A phenylalanine stands on a helix of the target, an aromatic ring among arginines and polar side chains. The target is a DUF4160 domain-containing protein from Flavobacteriaceae, possibly one domain of it, and the binder is an antibody Fv, numbered sequentially along each chain. Every structure, and every gain, loss or tie described here, is computed rather than measured.

Target sequence: MPTLLKKNGFRYFFYSNEHLPKHIHVEGKGGEAKIELDSLTLINAFNLKKKDLTVIIKTVTNQRFFFIRKWDEFYSI

Starting heavy and light chains: VH: QVQLQQPGAEVVKPGASVRLSCKASGYTLTDFYMNWVKQRPGQGLEWIGNIDPQDGETNHNEKFKSKATLTADTSSSTAYMQLSSLTSDDSAVYYCARREDPRSDLGYWGQGTTLTVSS VL: DVQMTQSPASLSVSVGETVTITCRASENIYKFLAWYQQKQGKSPQLLVYAADKLAAGVPSRFSGSGSGTQYSLKINSLQSEDFGSYYCQHRFATSMTFGSGTKLEIK

Predicted complex (target, then binder):
């Protein structure tokens, strides 16, 4: 599971095998989230406060191009 | 209403430092990165850098890394840019700017501060 | 770093004409490209984001297009208020780069 970024107590990563649509996994502070990269849609979230979700979305938004490029590099798309 | 307020003008001497301010209202400062953009008279736009006010993380255009120091004060909802060792090349308009929303780009701009570096 | 080449540097055109401004990137930028308008003495204003999406309040005579390394801004039926400077902008991670600009002048 390569970690792409750590920020504000969260790590942002891909699993070894992923399926479309392009998305990023987030883990930290006892919770987790999954965010679709093209739309920034929160696919699911678990044990996260609303304030932490805001921080996560801000981070994914500002790293979105980086995560999409890393997805393409990692999965040869 | 989201607003970014900047002083209209600053006049400073060569070799000095100046701190430019960008006061945010109508939103929570820590929800968005704040960007800084330089424009010399008759020239194009140059991105200087940004700051995440939540944790103080900064990112710089390499050209400005030693020139500009970016900070934020969440208690006053104000972002700052300090420019050091001023020369005539630093005479420009400096804008602060923020994304309009997560899926768009820089839709909110300050009115700009005109910095004049003059003997 | 991604290099952005914007062309032309200037255009002299009449009201009612159709204008196309182009921006080329040194590598695939995945439609992470915005267009800005700046009128003399004013702050820039966002016109287009994500290559082809109009910002709020922007007239429909503006449109963006492109993918990969090649992007365009089109202005149909130019109006007198459309004269000014135009900039493309790409962002990578948390950083960004502006194109050199296109000055649109009355013929």
């Amino acid at each position: 599971m390569p970690t792409l970024l750590k920020k504000n107590g969260f790590r942002y990563f891909f699993y070894s095998n992923e399926h479309l649509p392009k998305h990023i996994h987030v883990e930290g502070k006892g919770g987790e989230a999954k965010i679709e990269l093209d739309s920034l849609t929160l696919i699911n979230a678990f044990n996260l406060k609303k304030k932490d979700l805001t921080v996560i979305i801000k981070t994914v938004t500002n790293q979105r191009f980086f995560f999409i490029r890393k997805w393409d590099e990692f999965y040869s798309i | 209403q989201v607003q970014l307020q900047q002083p209209g003008a600053e006049v400073v001497k060569p070799g000095a430092s100046v701190r430019l301010s960008c006061k945010a209202s109508g939103y929570t400062l820590t929800d968005f990165y704040m960007n800084w953009v330089k424009q010399r008279p008759g020239q194009g736009l140059e991105w200087i850098g940004n700051i995440d006010p939540q944790d103080g993380e900064t990112n710089h255009n390499e050209k400005f890394k030693s020139k500009a120091t970016l900070t934020a004060d969440t208690s006053s909802s104000t972002a700052y840019m300090q420019l050091s060792s001023l020369t005539s090349d630093d005479s420009a308009v400096y804008y602060c700017a923020r994304r309009e929303d997560p899926r768009s780009d820089l839709g909110y701009w300050g009115q700009g501060t005109t910095l004049t570096v003059s003997s | 770093d991604v290099q952005m080449t914007q062309s032309p540097a200037s255009l002299s055109v009449s009201v009612g004409e159709t204008v196309t401004i182009t921006c080329r990137a040194s590598e695939n930028i995945y439609k992470f490209l915005a267009w800005y308008q700046q009128k003399q003495g004013k702050s820039p204003q966002l016109l287009v984001y994500a290559a082809d999406k109009l910002a709020a309040g922007v007239p429909s005579r503006f449109s963006g297009s492109g993918s990969g390394t090649q992007y365009s801004l089109k202005i149909n039926s130019l109006q007198s208020e459309d004269f000014g400077s135009y900039y493309c902008q790409h962002r990578f991670a948390t950083s960004m780069t502006f194109g050199s600009g296109t000055k649109l002048e009355i013929k």

That phenylalanine, target Phe65, is surrounded by light Tyr30, Phe32, His90 and Phe92. The heavy chain meets target Lys7 and Lys58 with acidic side chains, while its CDR-H3 reaches target Thr61 and Ser39. Each design makes one substitution in the baseline, the best sequence so far.

The first design changes light Phe92 to Asp, and one would expect it to bind more tightly than the starting Fv. This CDR-L3 residue gives up packing on target Arg69 but stays against Phe65. Nearby, light Ala93 gains a backbone hydrogen bond to target Asn62 and packs on Gln63, and heavy Tyr33 also bonds to Asn62. Removing the ring may let the loop settle closer. This becomes the baseline.

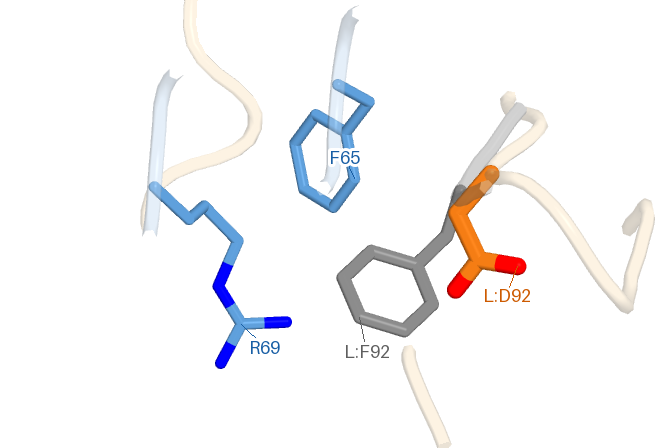
Light Phe92 to Asp beside target Phe65 and Arg69, with the old side chain gray, the new one orange and target residues blue. Only one of the repeated predictions is pictured each time, with dashes for its possible hydrogen bonds; the text goes by what most predictions agree on, which may be fewer bonds.

For light Arg91 to His, also in CDR-L3, the prediction is a regression from the baseline. Both side chains only graze target Asn62 and Phe65, so the contacts do not explain the loss. Arginine stays.

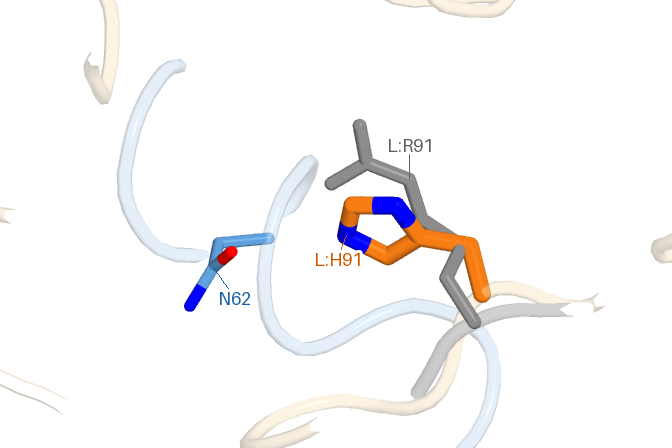
Light Arg91 to His near target Asn62.

Relative to the baseline, heavy Tyr33 to Phe is predicted to bind worse. The CDR-H1 ring still packs on target Lys58 and Asn62, but without its hydroxyl it loses the hydrogen bond to Asn62. That bond is the likely difference, and tyrosine is kept.

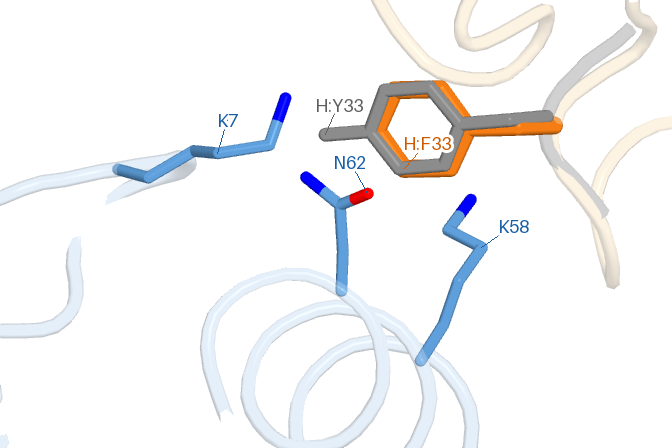
Heavy Tyr33 to Phe with target Lys7, Lys58 and Asn62.

The heavy Arg103 to Leu variant is a stronger binder in the model. In CDR-H3, arginine packs on the target's loop residues Ser39 and Leu40; leucine keeps both and adds target Arg64. A nonpolar side chain plausibly suits Leu40 and the hydrocarbon stem of Arg64, and brings no competing positive charge. Leucine joins the baseline.

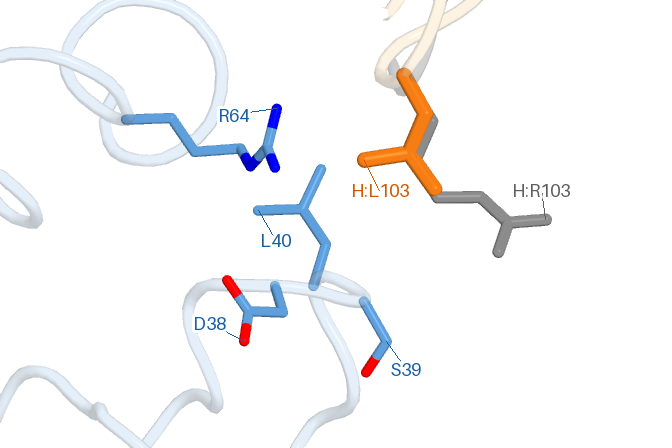
Heavy Arg103 to Leu with target Asp38, Ser39, Leu40 and Arg64.

When light Phe32 to Ile is modeled, the complex is greatly destabilized. The CDR-L1 phenylalanine spans target Arg64, Phe65 and Ile68, whereas isoleucine misses Ile68. Other packing goes too: heavy Pro102 on target Thr61, heavy Leu103 on Arg64, and light Tyr30 on Arg69. The ring seems to help seat both chains, and it stays.

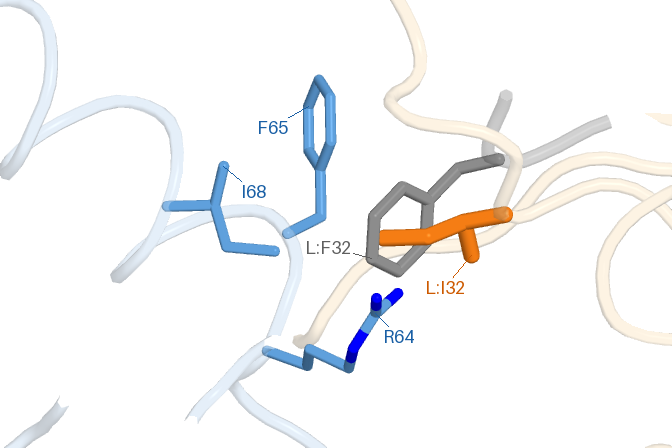
Light Phe32 to Ile with target Arg64, Phe65 and Ile68.

With light Phe32 to Thr, one would expect much weaker binding than the baseline's. Small and partly polar, threonine reaches only target Phe65, and heavy Leu103 again loses target Arg64. Too little of the helix appears to be covered, and the substitution is dropped.

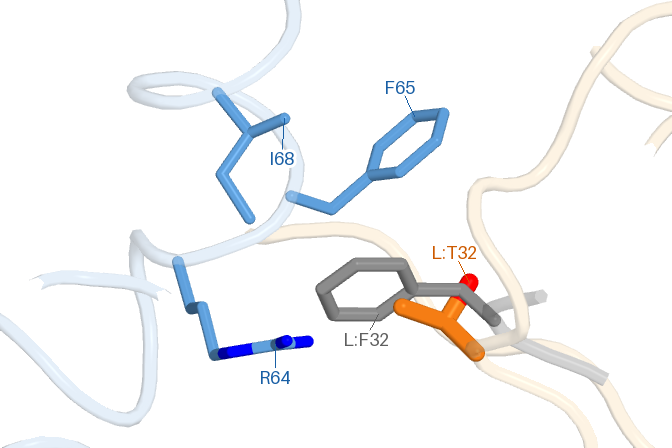
Light Phe32 to Thr with target Arg64, Phe65 and Ile68.

Heavy Leu103 to Ser registers as a large predicted regression. Where leucine packs on target Ser39, Leu40 and Arg64, serine only brushes Leu40. Removing arginine's charge is evidently not enough, and the position seems to need nonpolar bulk. Leucine remains.

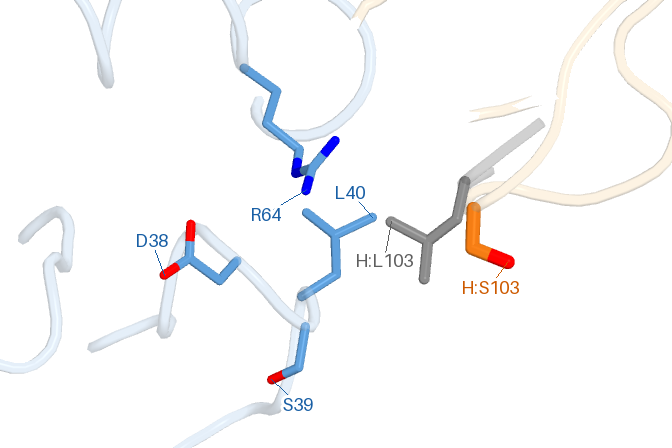
Heavy Leu103 to Ser with target Asp38, Ser39, Leu40 and Arg64.

Light Ala93 to Thr is computed to bind worse than the baseline. Threonine still packs on target Gln63 and adds a hydrogen bond to it, but the backbone bond to target Asn62 disappears. The branched side chain may shift CDR-L3, making this a poor exchange. Alanine is retained.

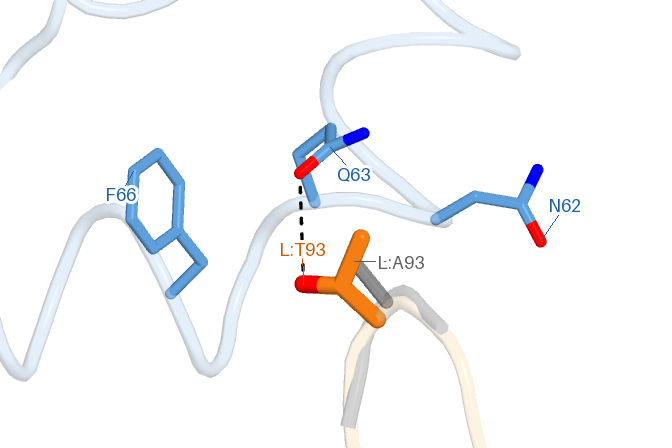
Light Ala93 to Thr with target Asn62, Gln63 and Phe66.

The light Ile29 to Arg variant is predicted to be a far weaker binder. Isoleucine, in CDR-L1, has only marginal contact with target Phe65, and the variant yields no reliable pose to compare. Isoleucine may support the loop from within, though that is conjecture. The baseline stands.

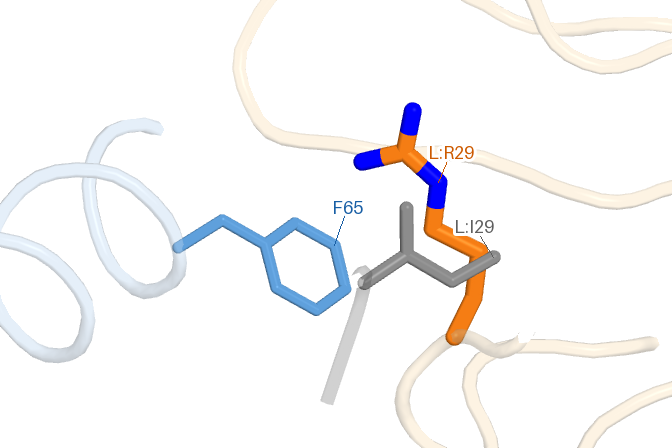
Light Ile29 to Arg near target Phe65.

Modeling heavy Leu103 to Gln destabilizes the complex. Glutamine packs on target Ser39 and hydrogen-bonds to its backbone, but abandons Leu40 and Arg64. The loss is milder than with serine, consistent with some contact being recovered, yet one polar bond apparently cannot replace leucine's packing. Leucine stays.

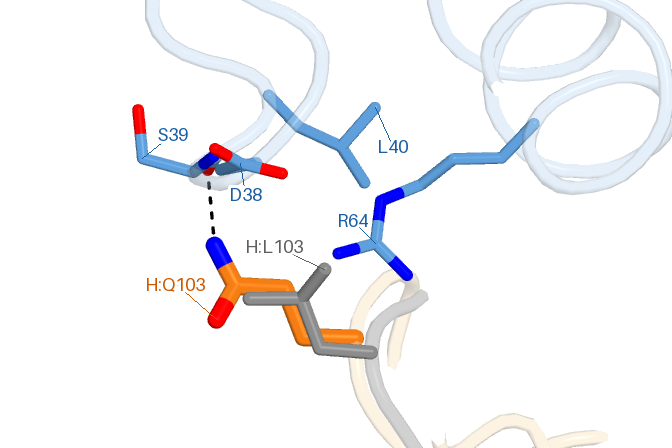
Heavy Leu103 to Gln with target Asp38, Ser39, Leu40 and Arg64.

For light Asp92 to Asn, one would expect binding about as tight as the baseline's. Both pack on target Phe65 and are nearly the same size. The tie suggests that aspartate's advantage over phenylalanine lies in compactness or polarity, with little owed to charge. Aspartate is kept.

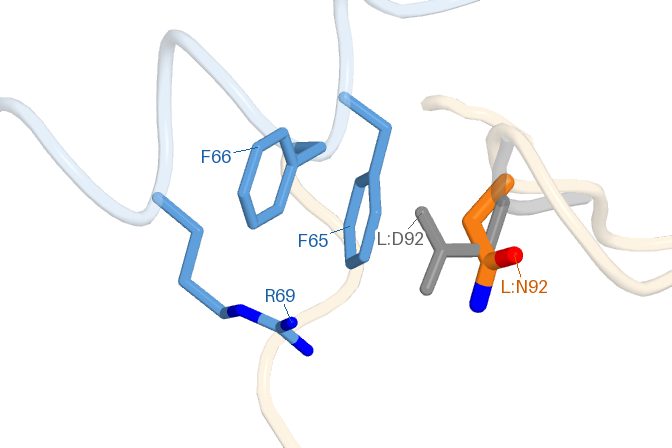
Light Asp92 to Asn with target Phe65, Phe66 and Arg69.

Heavy Gln54 to Tyr comes out as a predicted improvement. This CDR-H2 position trades a hydrogen bond to target Lys58 for packing on Asn8 and Val55, and heavy Glu57 gains packing on target Lys7. A broad ring between loop and helix probably contributes more than a flexible polar contact. Tyrosine enters the baseline.

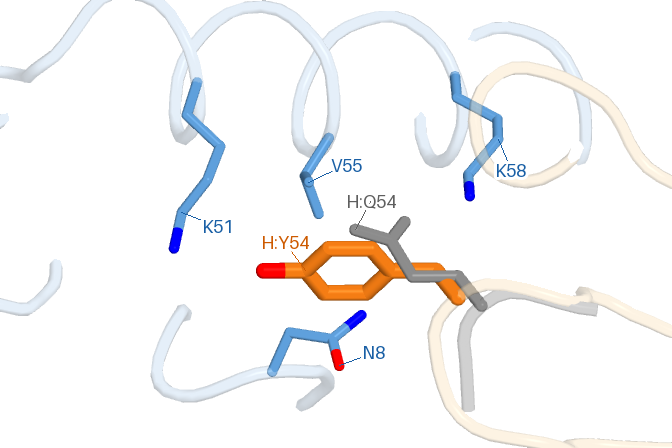
Heavy Gln54 to Tyr with target Asn8, Lys51, Val55 and Lys58.

Relative to this baseline, light Phe32 to Gly is expected to bind far worse. Glycine makes no lasting contact with the target, leaving Arg64, Phe65 and Ile68 without the ring, and light Tyr30 loses its hydrogen bond to target Asp72. A gap and a looser loop could both contribute. Phenylalanine remains.

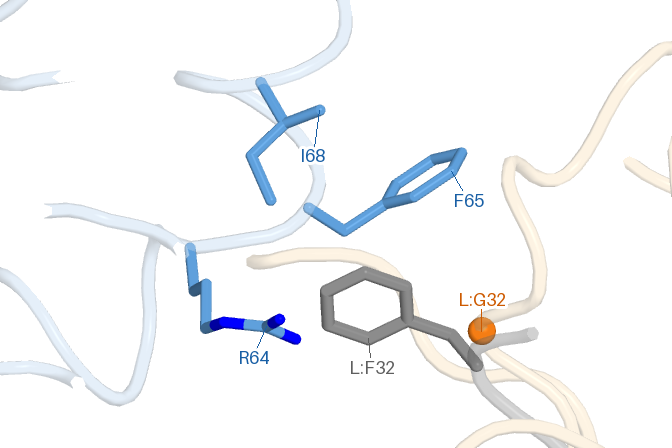
Light Phe32 to Gly with target Arg64, Phe65 and Ile68.

The heavy Asp55 to Thr variant is a much weaker binder by calculation. The CDR-H2 aspartate forms a salt bridge with target Lys7 and a hydrogen bond to Asn8; neutral threonine merely skims Asn8. Heavy Asp52 also loses its bridge to Lys7, heavy Tyr54 its packing on Asn8, and distant light Tyr30 its bond to target Asp72. The carboxylate appears to organize a wider network, and it is retained.

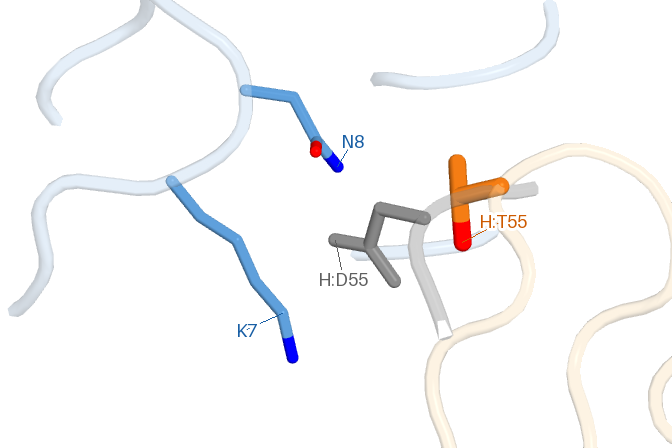
Heavy Asp55 to Thr with target Lys7 and Asn8.

When light Ala93 to Arg is modeled, the complex is destabilized. Arginine preserves the backbone bond to target Asn62 and the packing on Gln63, and even reaches target Phe66, so the contacts do not account for the result. Confining a long, charged side chain may carry a cost. Alanine stays.

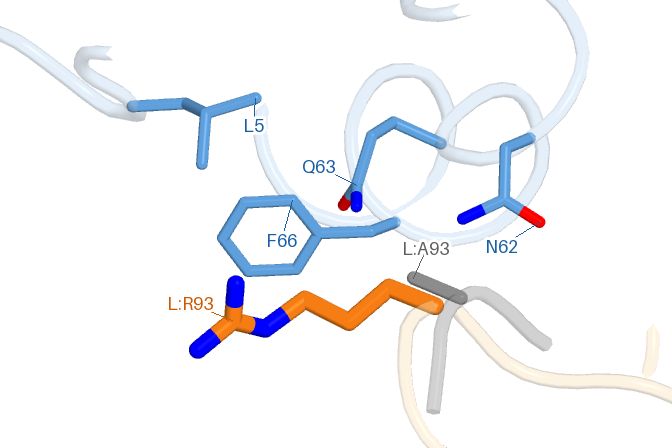
Light Ala93 to Arg with target Leu5, Asn62, Gln63 and Phe66.

With heavy Thr30 to Gln, one would expect much the same binding as before. This CDR-H1 residue bonds to target Lys58 through its backbone, which either amino acid can supply. Threonine is left in place.

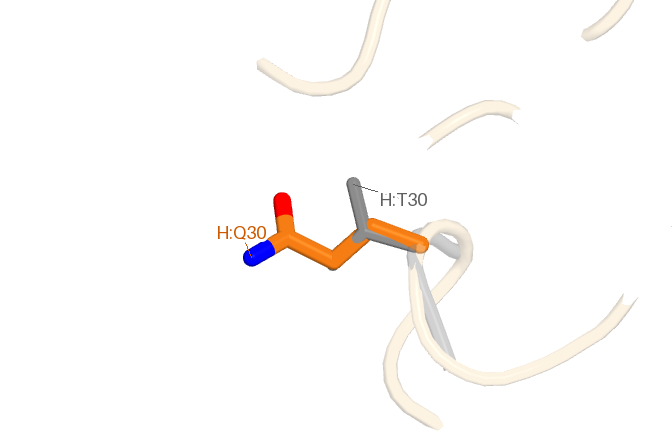
Heavy Thr30 to Gln, with no target residue close enough to be drawn.

For light Phe32 to Tyr, the prediction is a large regression. The ring still packs on target Arg64 and Phe65 but loses Ile68, and light Tyr30 no longer packs on target Ile68 or Asp72. The added hydroxyl probably does not fit this snug site, displacing the ring and its neighbor. Phenylalanine is kept.

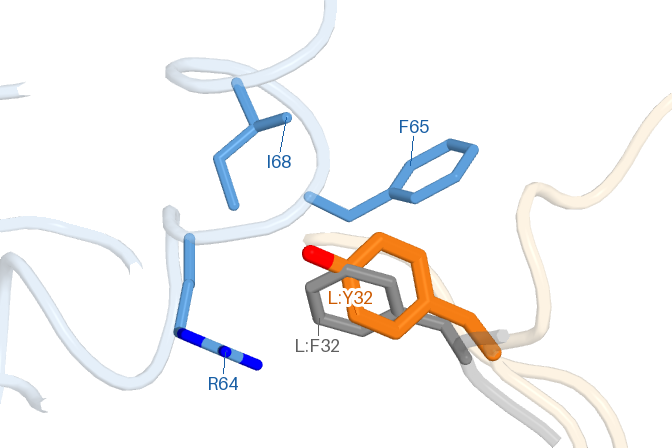
Light Phe32 to Tyr with target Arg64, Phe65 and Ile68.

The best design overall carries three substitutions: light Phe92 to Asp, heavy Arg103 to Leu and heavy Gln54 to Tyr. It is predicted to bind far better than the starting Fv, and its interface is modeled with confidence.

Final heavy and light chains: VH: QVQLQQPGAEVVKPGASVRLSCKASGYTLTDFYMNWVKQRPGQGLEWIGNIDPYDGETNHNEKFKSKATLTADTSSSTAYMQLSSLTSDDSAVYYCARREDPLSDLGYWGQGTTLTVSS VL: DVQMTQSPASLSVSVGETVTITCRASENIYKFLAWYQQKQGKSPQLLVYAADKLAAGVPSRFSGSGSGTQYSLKINSLQSEDFGSYYCQHRDATSMTFGSGTKLEIK

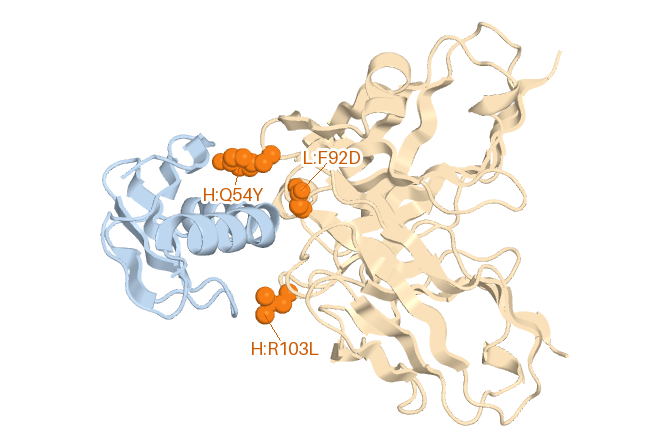
The final complex, with the target pale blue, the binder pale orange and the substituted side chains as orange spheres.

The predictions favor a binder that covers target Arg64, Phe65 and Ile68 with phenylalanine at light 32, flanked by light Tyr30. Every replacement tried at light 32, even tyrosine, loses Ile68 and fares much worse. They favor leucine at heavy 103 against target Ser39, Leu40 and Arg64, over charged or polar alternatives. Around target Lys7 and Lys58 they favor the acidic cluster of heavy Asp52, Asp55 and Glu57, of which only Asp55 is tested, together with tyrosine at heavy 54 on target Asn8 and Val55.

Target Asn62 is best served, in these models, by the hydroxyl of heavy Tyr33 and the backbone of light Ala93, with a compact polar residue, aspartate or asparagine, at light 92. Heavy 30, a backbone contact, accepts threonine or glutamine. The predictions weigh against enlarging light Ala93, removing the carboxylate of heavy Asp55, and placing arginine at light 29 or histidine at light 91, where even residues that scarcely meet the target seem to matter.